Engineer: The target is desulfoferrodoxin from Eubacteriales: MKQTLTFFRCAHCGAILSELRRGARPLCCGEPMCALTPNAAVASLDRHLPYVEIGGDQLTCRVGIEPHEMTEAHFIEWICLETVKGYQWKRMQLGEDAVPQAEFKIADDLPVACYAYCNLHGLWRTSI

The starting nanobody, numbered sequentially along its chain, is: EVQLVESGGGLVQPGGSLRLSCAASDYTYDIDYMGWYRQAPGKGREFVAAISDGGLPIYADSVKGRFTISRDNSKNTVYLQMNSLRAEDTAVYYCAAANREKDPGVYWGQGTQVTVSS

Analyst: All structures and binding outcomes here are computed, with no affinity measurements behind them.

Engineer: What does I58M in the binder's CDR2 do?

Analyst: Predicted affinity is lower, so Ile58 stays. It rests against the target's Val52, Ile54 and Ile128, whereas the methionine variant cannot be placed reliably. A longer, more flexible side chain may fit this hydrophobic patch poorly.

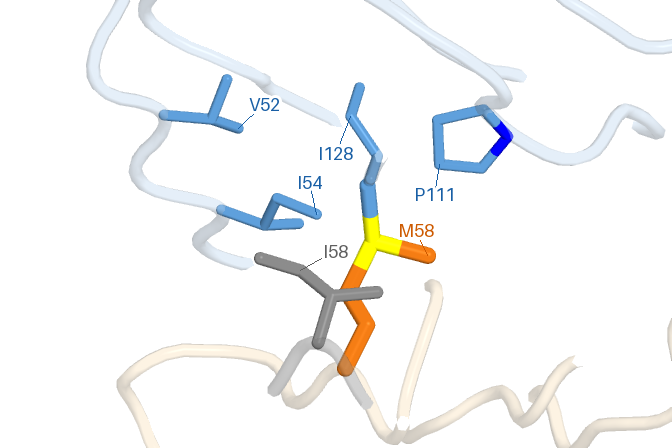
I58M is shown near Val52, Ile54, Pro111 and Ile128, with the old side chain gray, the new one orange and target residues blue. These views use one predicted model apiece and draw its polar contacts as dashes; the discussion ignores those that don't recur across predictions.

Engineer: And G55K, also in CDR2?

Analyst: It is expected to be a stronger binder and becomes the baseline. Neither glycine nor lysine keeps a lasting target contact, so the effect may be indirect. Elsewhere, the binder's Phe47, Asp61 and Val106 gain packing against the target's Pro111, Glu53 and Lys85, respectively.

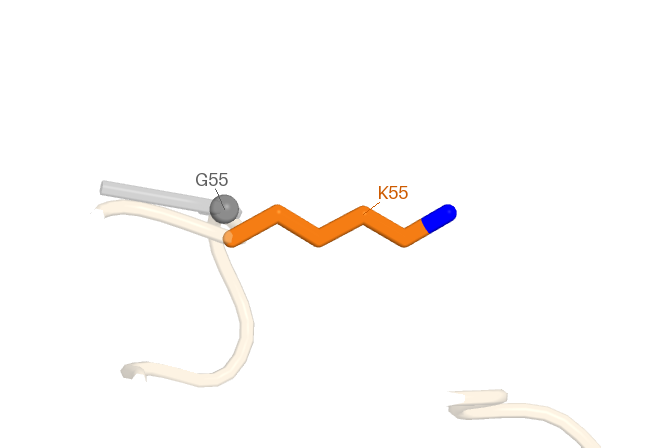
G55K is shown with no target residue close enough to draw.

Engineer: What about P104G/G105M in CDR3?

Analyst: Predicted affinity is higher, and both mutations carry forward. Pro104 had no stable contact, and Gly104 only grazes the target's Val84 and Lys85. Position 105 brushes Val84 before and after, while the binder's Tyr33 gains contact with the target's Lys2. Altered loop flexibility might help, but neither mutation can be credited alone.

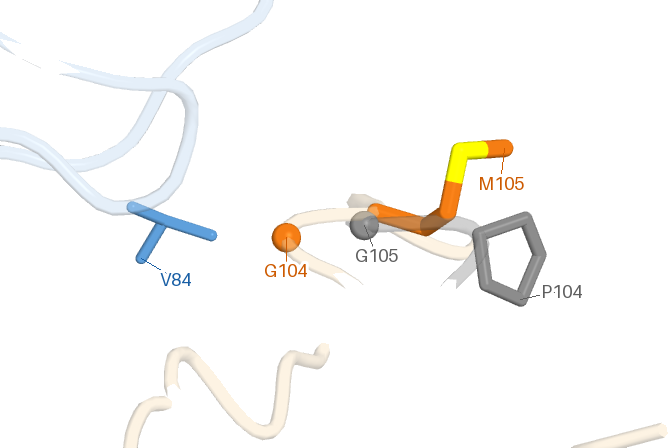
P104G/G105M is shown near the target's Val84, with the old binder laid onto the new pose.

Engineer: How does L56N/I58L in CDR2 fare?

Analyst: This variant is expected to bind more strongly and is the new baseline. Leu56 lay against the target's Ser127, while Asn56 only skims Ser127 and Ile128. Leu58 keeps isoleucine's partners: Val52, Ile54, Pro111 and Ile128. The binder's Tyr33 and Glu101 lose contact with the target's Lys2 and Gln3, so the contacts offer no clear explanation.

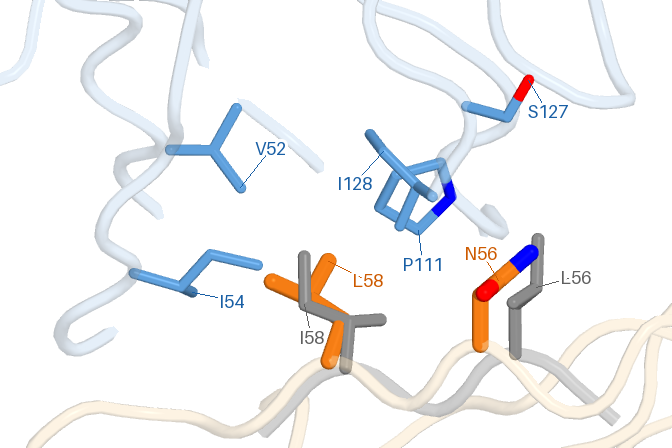
L56N/I58L is shown with the target's Val52, Ile54, Pro111, Ser127 and Ile128.

Engineer: What happens with Y33A in CDR1?

Analyst: Predicted affinity rises, and Ala33 joins the baseline. Tyrosine leaned on the target's Val84 and Val112, while alanine meets Leu110. In CDR2, Ala50 gains packing with the target's Pro111, Ser52 with Ile128, and Asp53 hydrogen-bonds to Ser127. Removing the ring may let that loop settle closer, outweighing the loss of Asp53's salt bridge to Lys2 and the binder's Tyr37 packing against Asp109.

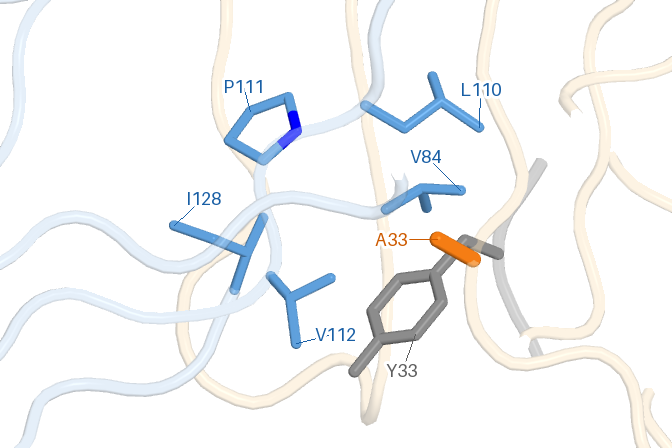
Y33A is shown with the target's Val84, Leu110, Pro111, Val112 and Ile128.

Engineer: And D30R/S52D, across CDR1 and CDR2?

Analyst: Predicted affinity is much lower, with no dependable pose, so both are dropped. Asp30 had no persistent contact, but Ser52 nestled against the target's Val112 and Ile128, sharing a backbone hydrogen bond with the latter. A negative charge beside those hydrophobic residues could be costly, though Arg30 may also contribute.

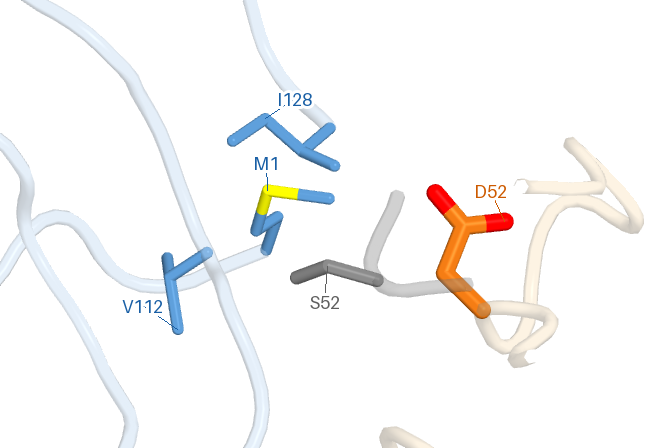
S52D is shown with the target's Met1, Val112 and Ile128.

Engineer: What does D32N in CDR1 give?

Analyst: A much weaker expected binder, which is set aside. Asp32 only grazes the target's Met1, yet swapping its acid for a neutral amide leaves no trustworthy pose. That faint contact doesn't explain the drop.

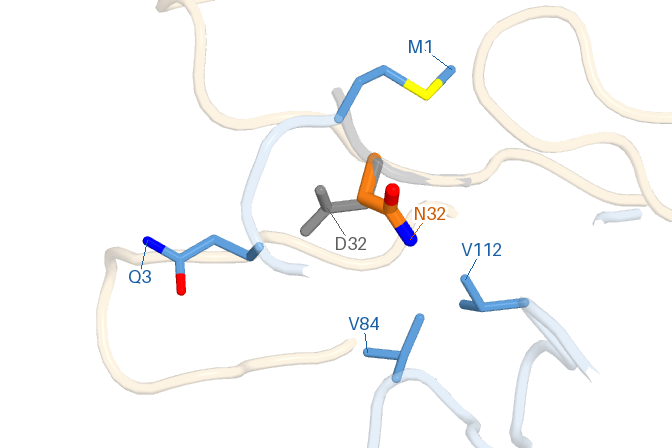
D32N is laid onto the earlier design's pose, near the target's Met1, Gln3, Val84 and Val112.

Engineer: And M105H in CDR3?

Analyst: Predicted affinity is essentially unchanged, and Met105 stays. Both side chains merely brush the target's Val84, suggesting that this position adds little directly.

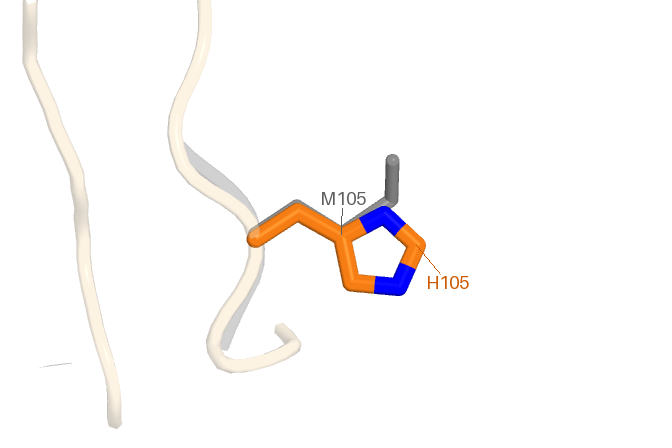
M105H is shown with no target residue near enough to draw.

Engineer: What about the two together, D32N/M105H?

Analyst: The pair is expected to bind about as well as the baseline, which stands. Asn32 loses the faint touch with the target's Met1, and His105 still skims Val84. The binder's Tyr37 gains packing with the target's Asp109, and Asp53 a backbone hydrogen bond with Ile128. So Asp32's charge is not always required, though why histidine offsets D32N is unclear.

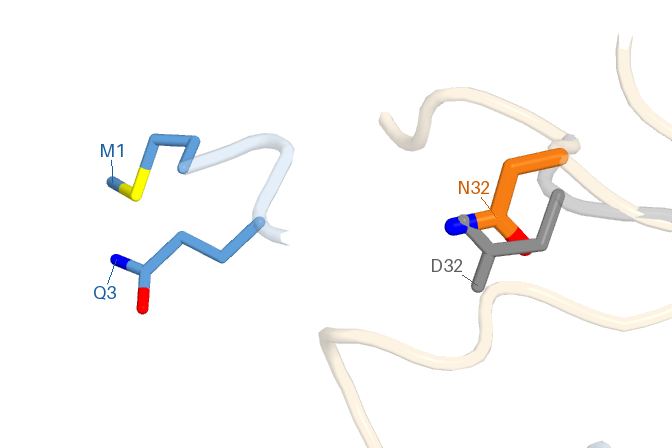
D32N is shown with the target's Met1 and Gln3.

Engineer: How does I51F/V106D, in CDR2 and CDR3, compare?

Analyst: Predicted affinity falls sharply, no reliable pose emerges, and neither is kept. Ile51 had only marginal contact with the target's Ile128, while Val106 sat against Val84 and Lys85. Aspartate might lose that nonpolar packing and repel the target's nearby Asp108 and Asp109. Alternatively, bulky phenylalanine might distort CDR2.

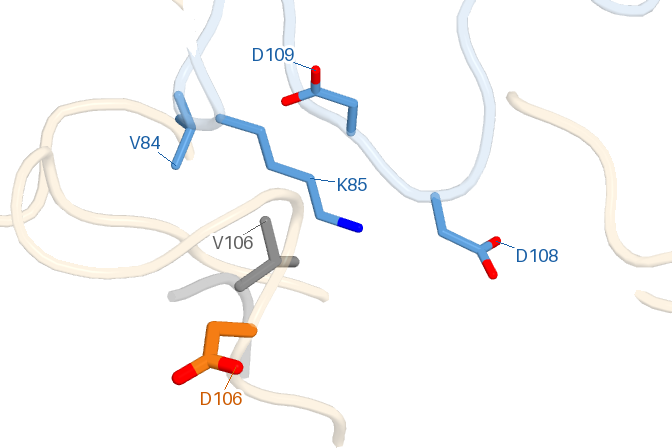
V106D is laid onto the earlier design's pose, near the target's Val84, Lys85, Asp108 and Asp109.

Engineer: What if CDR2 gets isoleucine back, with L58I?

Analyst: That is expected to be a weaker binder, so Leu58 remains. Both reach the target's Val52, Ile54, Pro111 and Ile128, but only leucine also meets Glu53 in this baseline. Branching farther from the backbone probably suits the patch better.

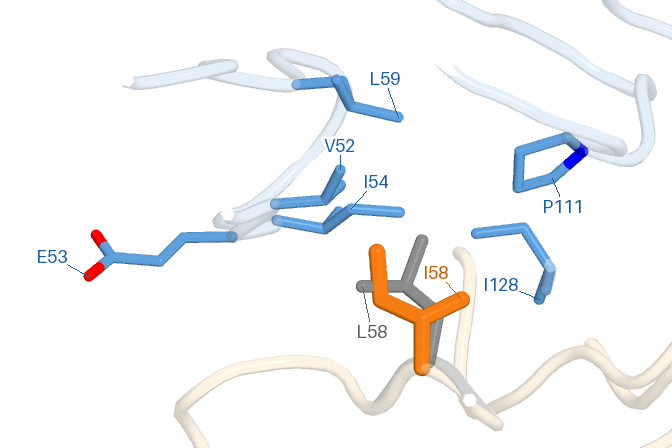
L58I is shown with the target's Val52, Glu53, Ile54, Leu59, Pro111 and Ile128.

Engineer: And D32S in CDR1?

Analyst: Predicted affinity is far lower, and Asp32 is retained. As with asparagine alone, the pose becomes unreliable. Aspartate's light touch on the target's Met1 again fails to explain this.

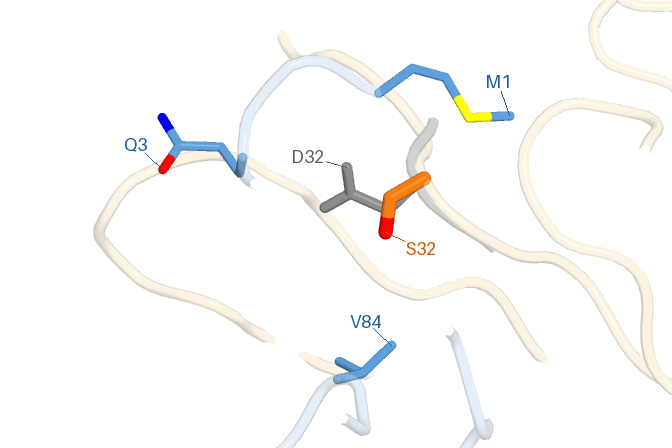
D32S is laid onto the earlier design's pose, near the target's Met1, Gln3 and Val84.

Engineer: What does D53W do in CDR2?

Analyst: It yields a weaker expected binder, and the baseline holds. Asp53 contacts the target's Met1 and hydrogen-bonds to Ser127, while tryptophan only grazes Ile128. The binder's Asn56 loses its backbone bond to Ser127, and Ser52 trades packing on Ile128 for a hydrogen bond to its backbone. The binder's Tyr37 gains packing with Asp109, apparently too little to compensate.

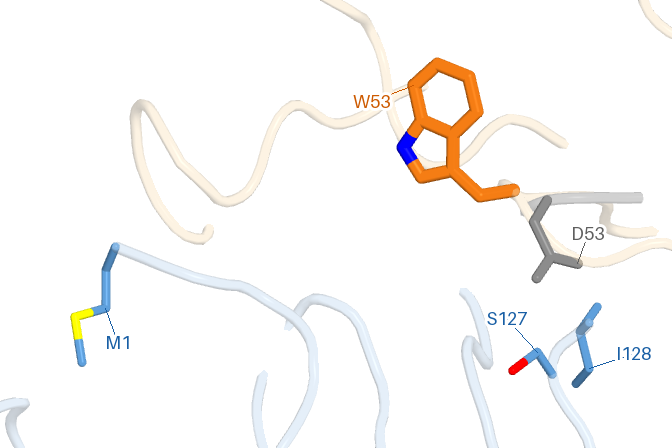
D53W is shown with the target's Met1, Ser127 and Ile128.

Engineer: And its neighbor, S52T?

Analyst: Predicted affinity is about level, so Ser52 stays. Threonine loses serine's packing with the target's Val112 and Ile128 but keeps the backbone hydrogen bond to Ile128, which may matter more.

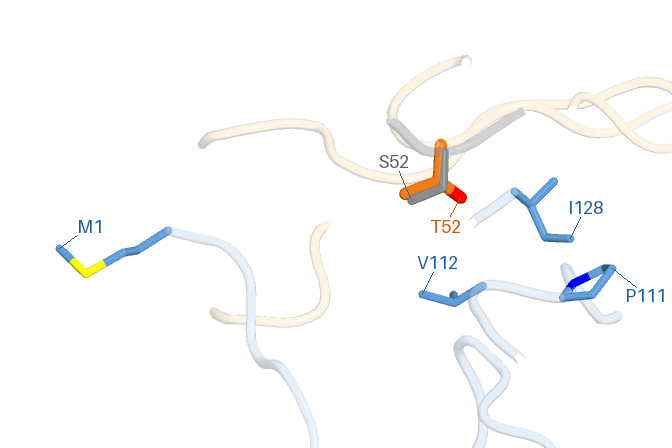
S52T is shown with the target's Met1, Pro111, Val112 and Ile128.

Engineer: What about D53S/L58V in CDR2?

Analyst: Predicted affinity is lower, and neither is adopted. Ser53 gives up the target's Met1 and Ser127 and just brushes Ile128. The shorter Val58 keeps Val52, Ile54 and Ile128 but misses Glu53 and Pro111. The binder's Ser52 packing and Asn56 backbone bond disappear, as with D53W, suggesting that Asp53 organizes the loop, though either mutation could cause the decline.

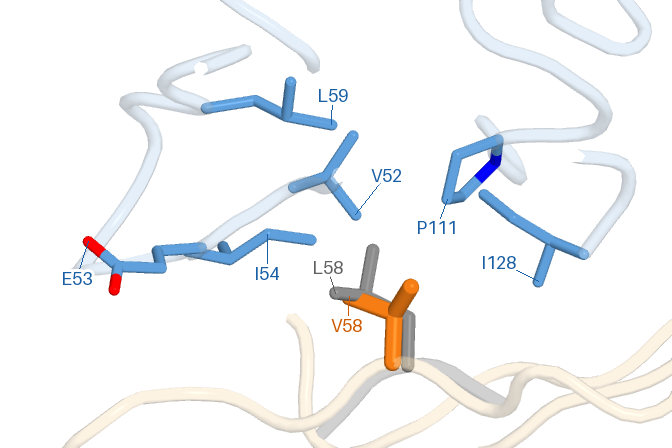
L58V is shown with the target's Val52, Glu53, Ile54, Leu59, Pro111 and Ile128.

Engineer: Which design is best overall?

Analyst: The one carrying Y33A/G55K/L56N/I58L/P104G/G105M, which has a confidently modelled interface and is expected to bind far more strongly than the start: EVQLVESGGGLVQPGGSLRLSCAASDYTYDIDAMGWYRQAPGKGREFVAAISDGKNPLYADSVKGRFTISRDNSKNTVYLQMNSLRAEDTAVYYCAAANREKDGMVYWGQGTQVTVSS

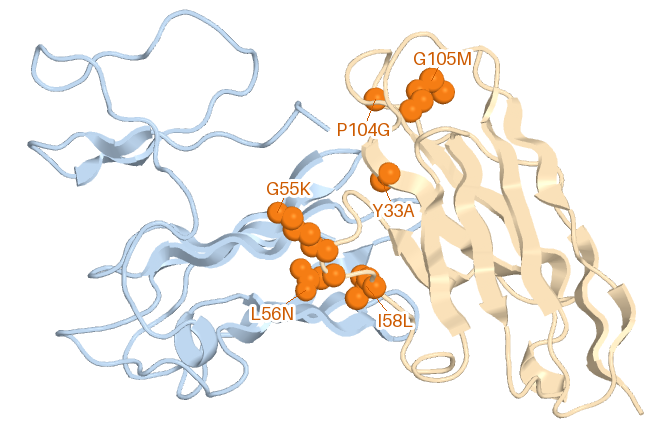
The final complex shows the target in pale blue, the binder in pale orange and side chains that differ from the start as orange spheres.

Engineer: So what does this target want from a binder?

Analyst: The predictions favor a CDR2 that hydrogen-bonds along the target's C-terminal Ser127 and Ile128, with serine or threonine at binder position 52, aspartate at 53, and backbone bonds from Gly54 and Asn56. They favor leucine at 58 for the hydrophobic patch around Val52, Ile54 and Pro111, and a small alanine at 33 beside Leu110. Lys55 helps without a lasting contact.

On the binder's CDR3 and framework, Val106 covers the target's Val84 and Lys85, Phe47 meets Ile54 and Pro111, and Arg100 and Arg45 form salt bridges with Glu82 and Asp108, though none was varied alone.

The predictions disfavor methionine or isoleucine at 58, tryptophan at 53, and asparagine or serine as lone replacements for Asp32. More tentatively, since they appear only in pairs, they argue against aspartate at 52 or 106, where the binder meets hydrophobic side chains.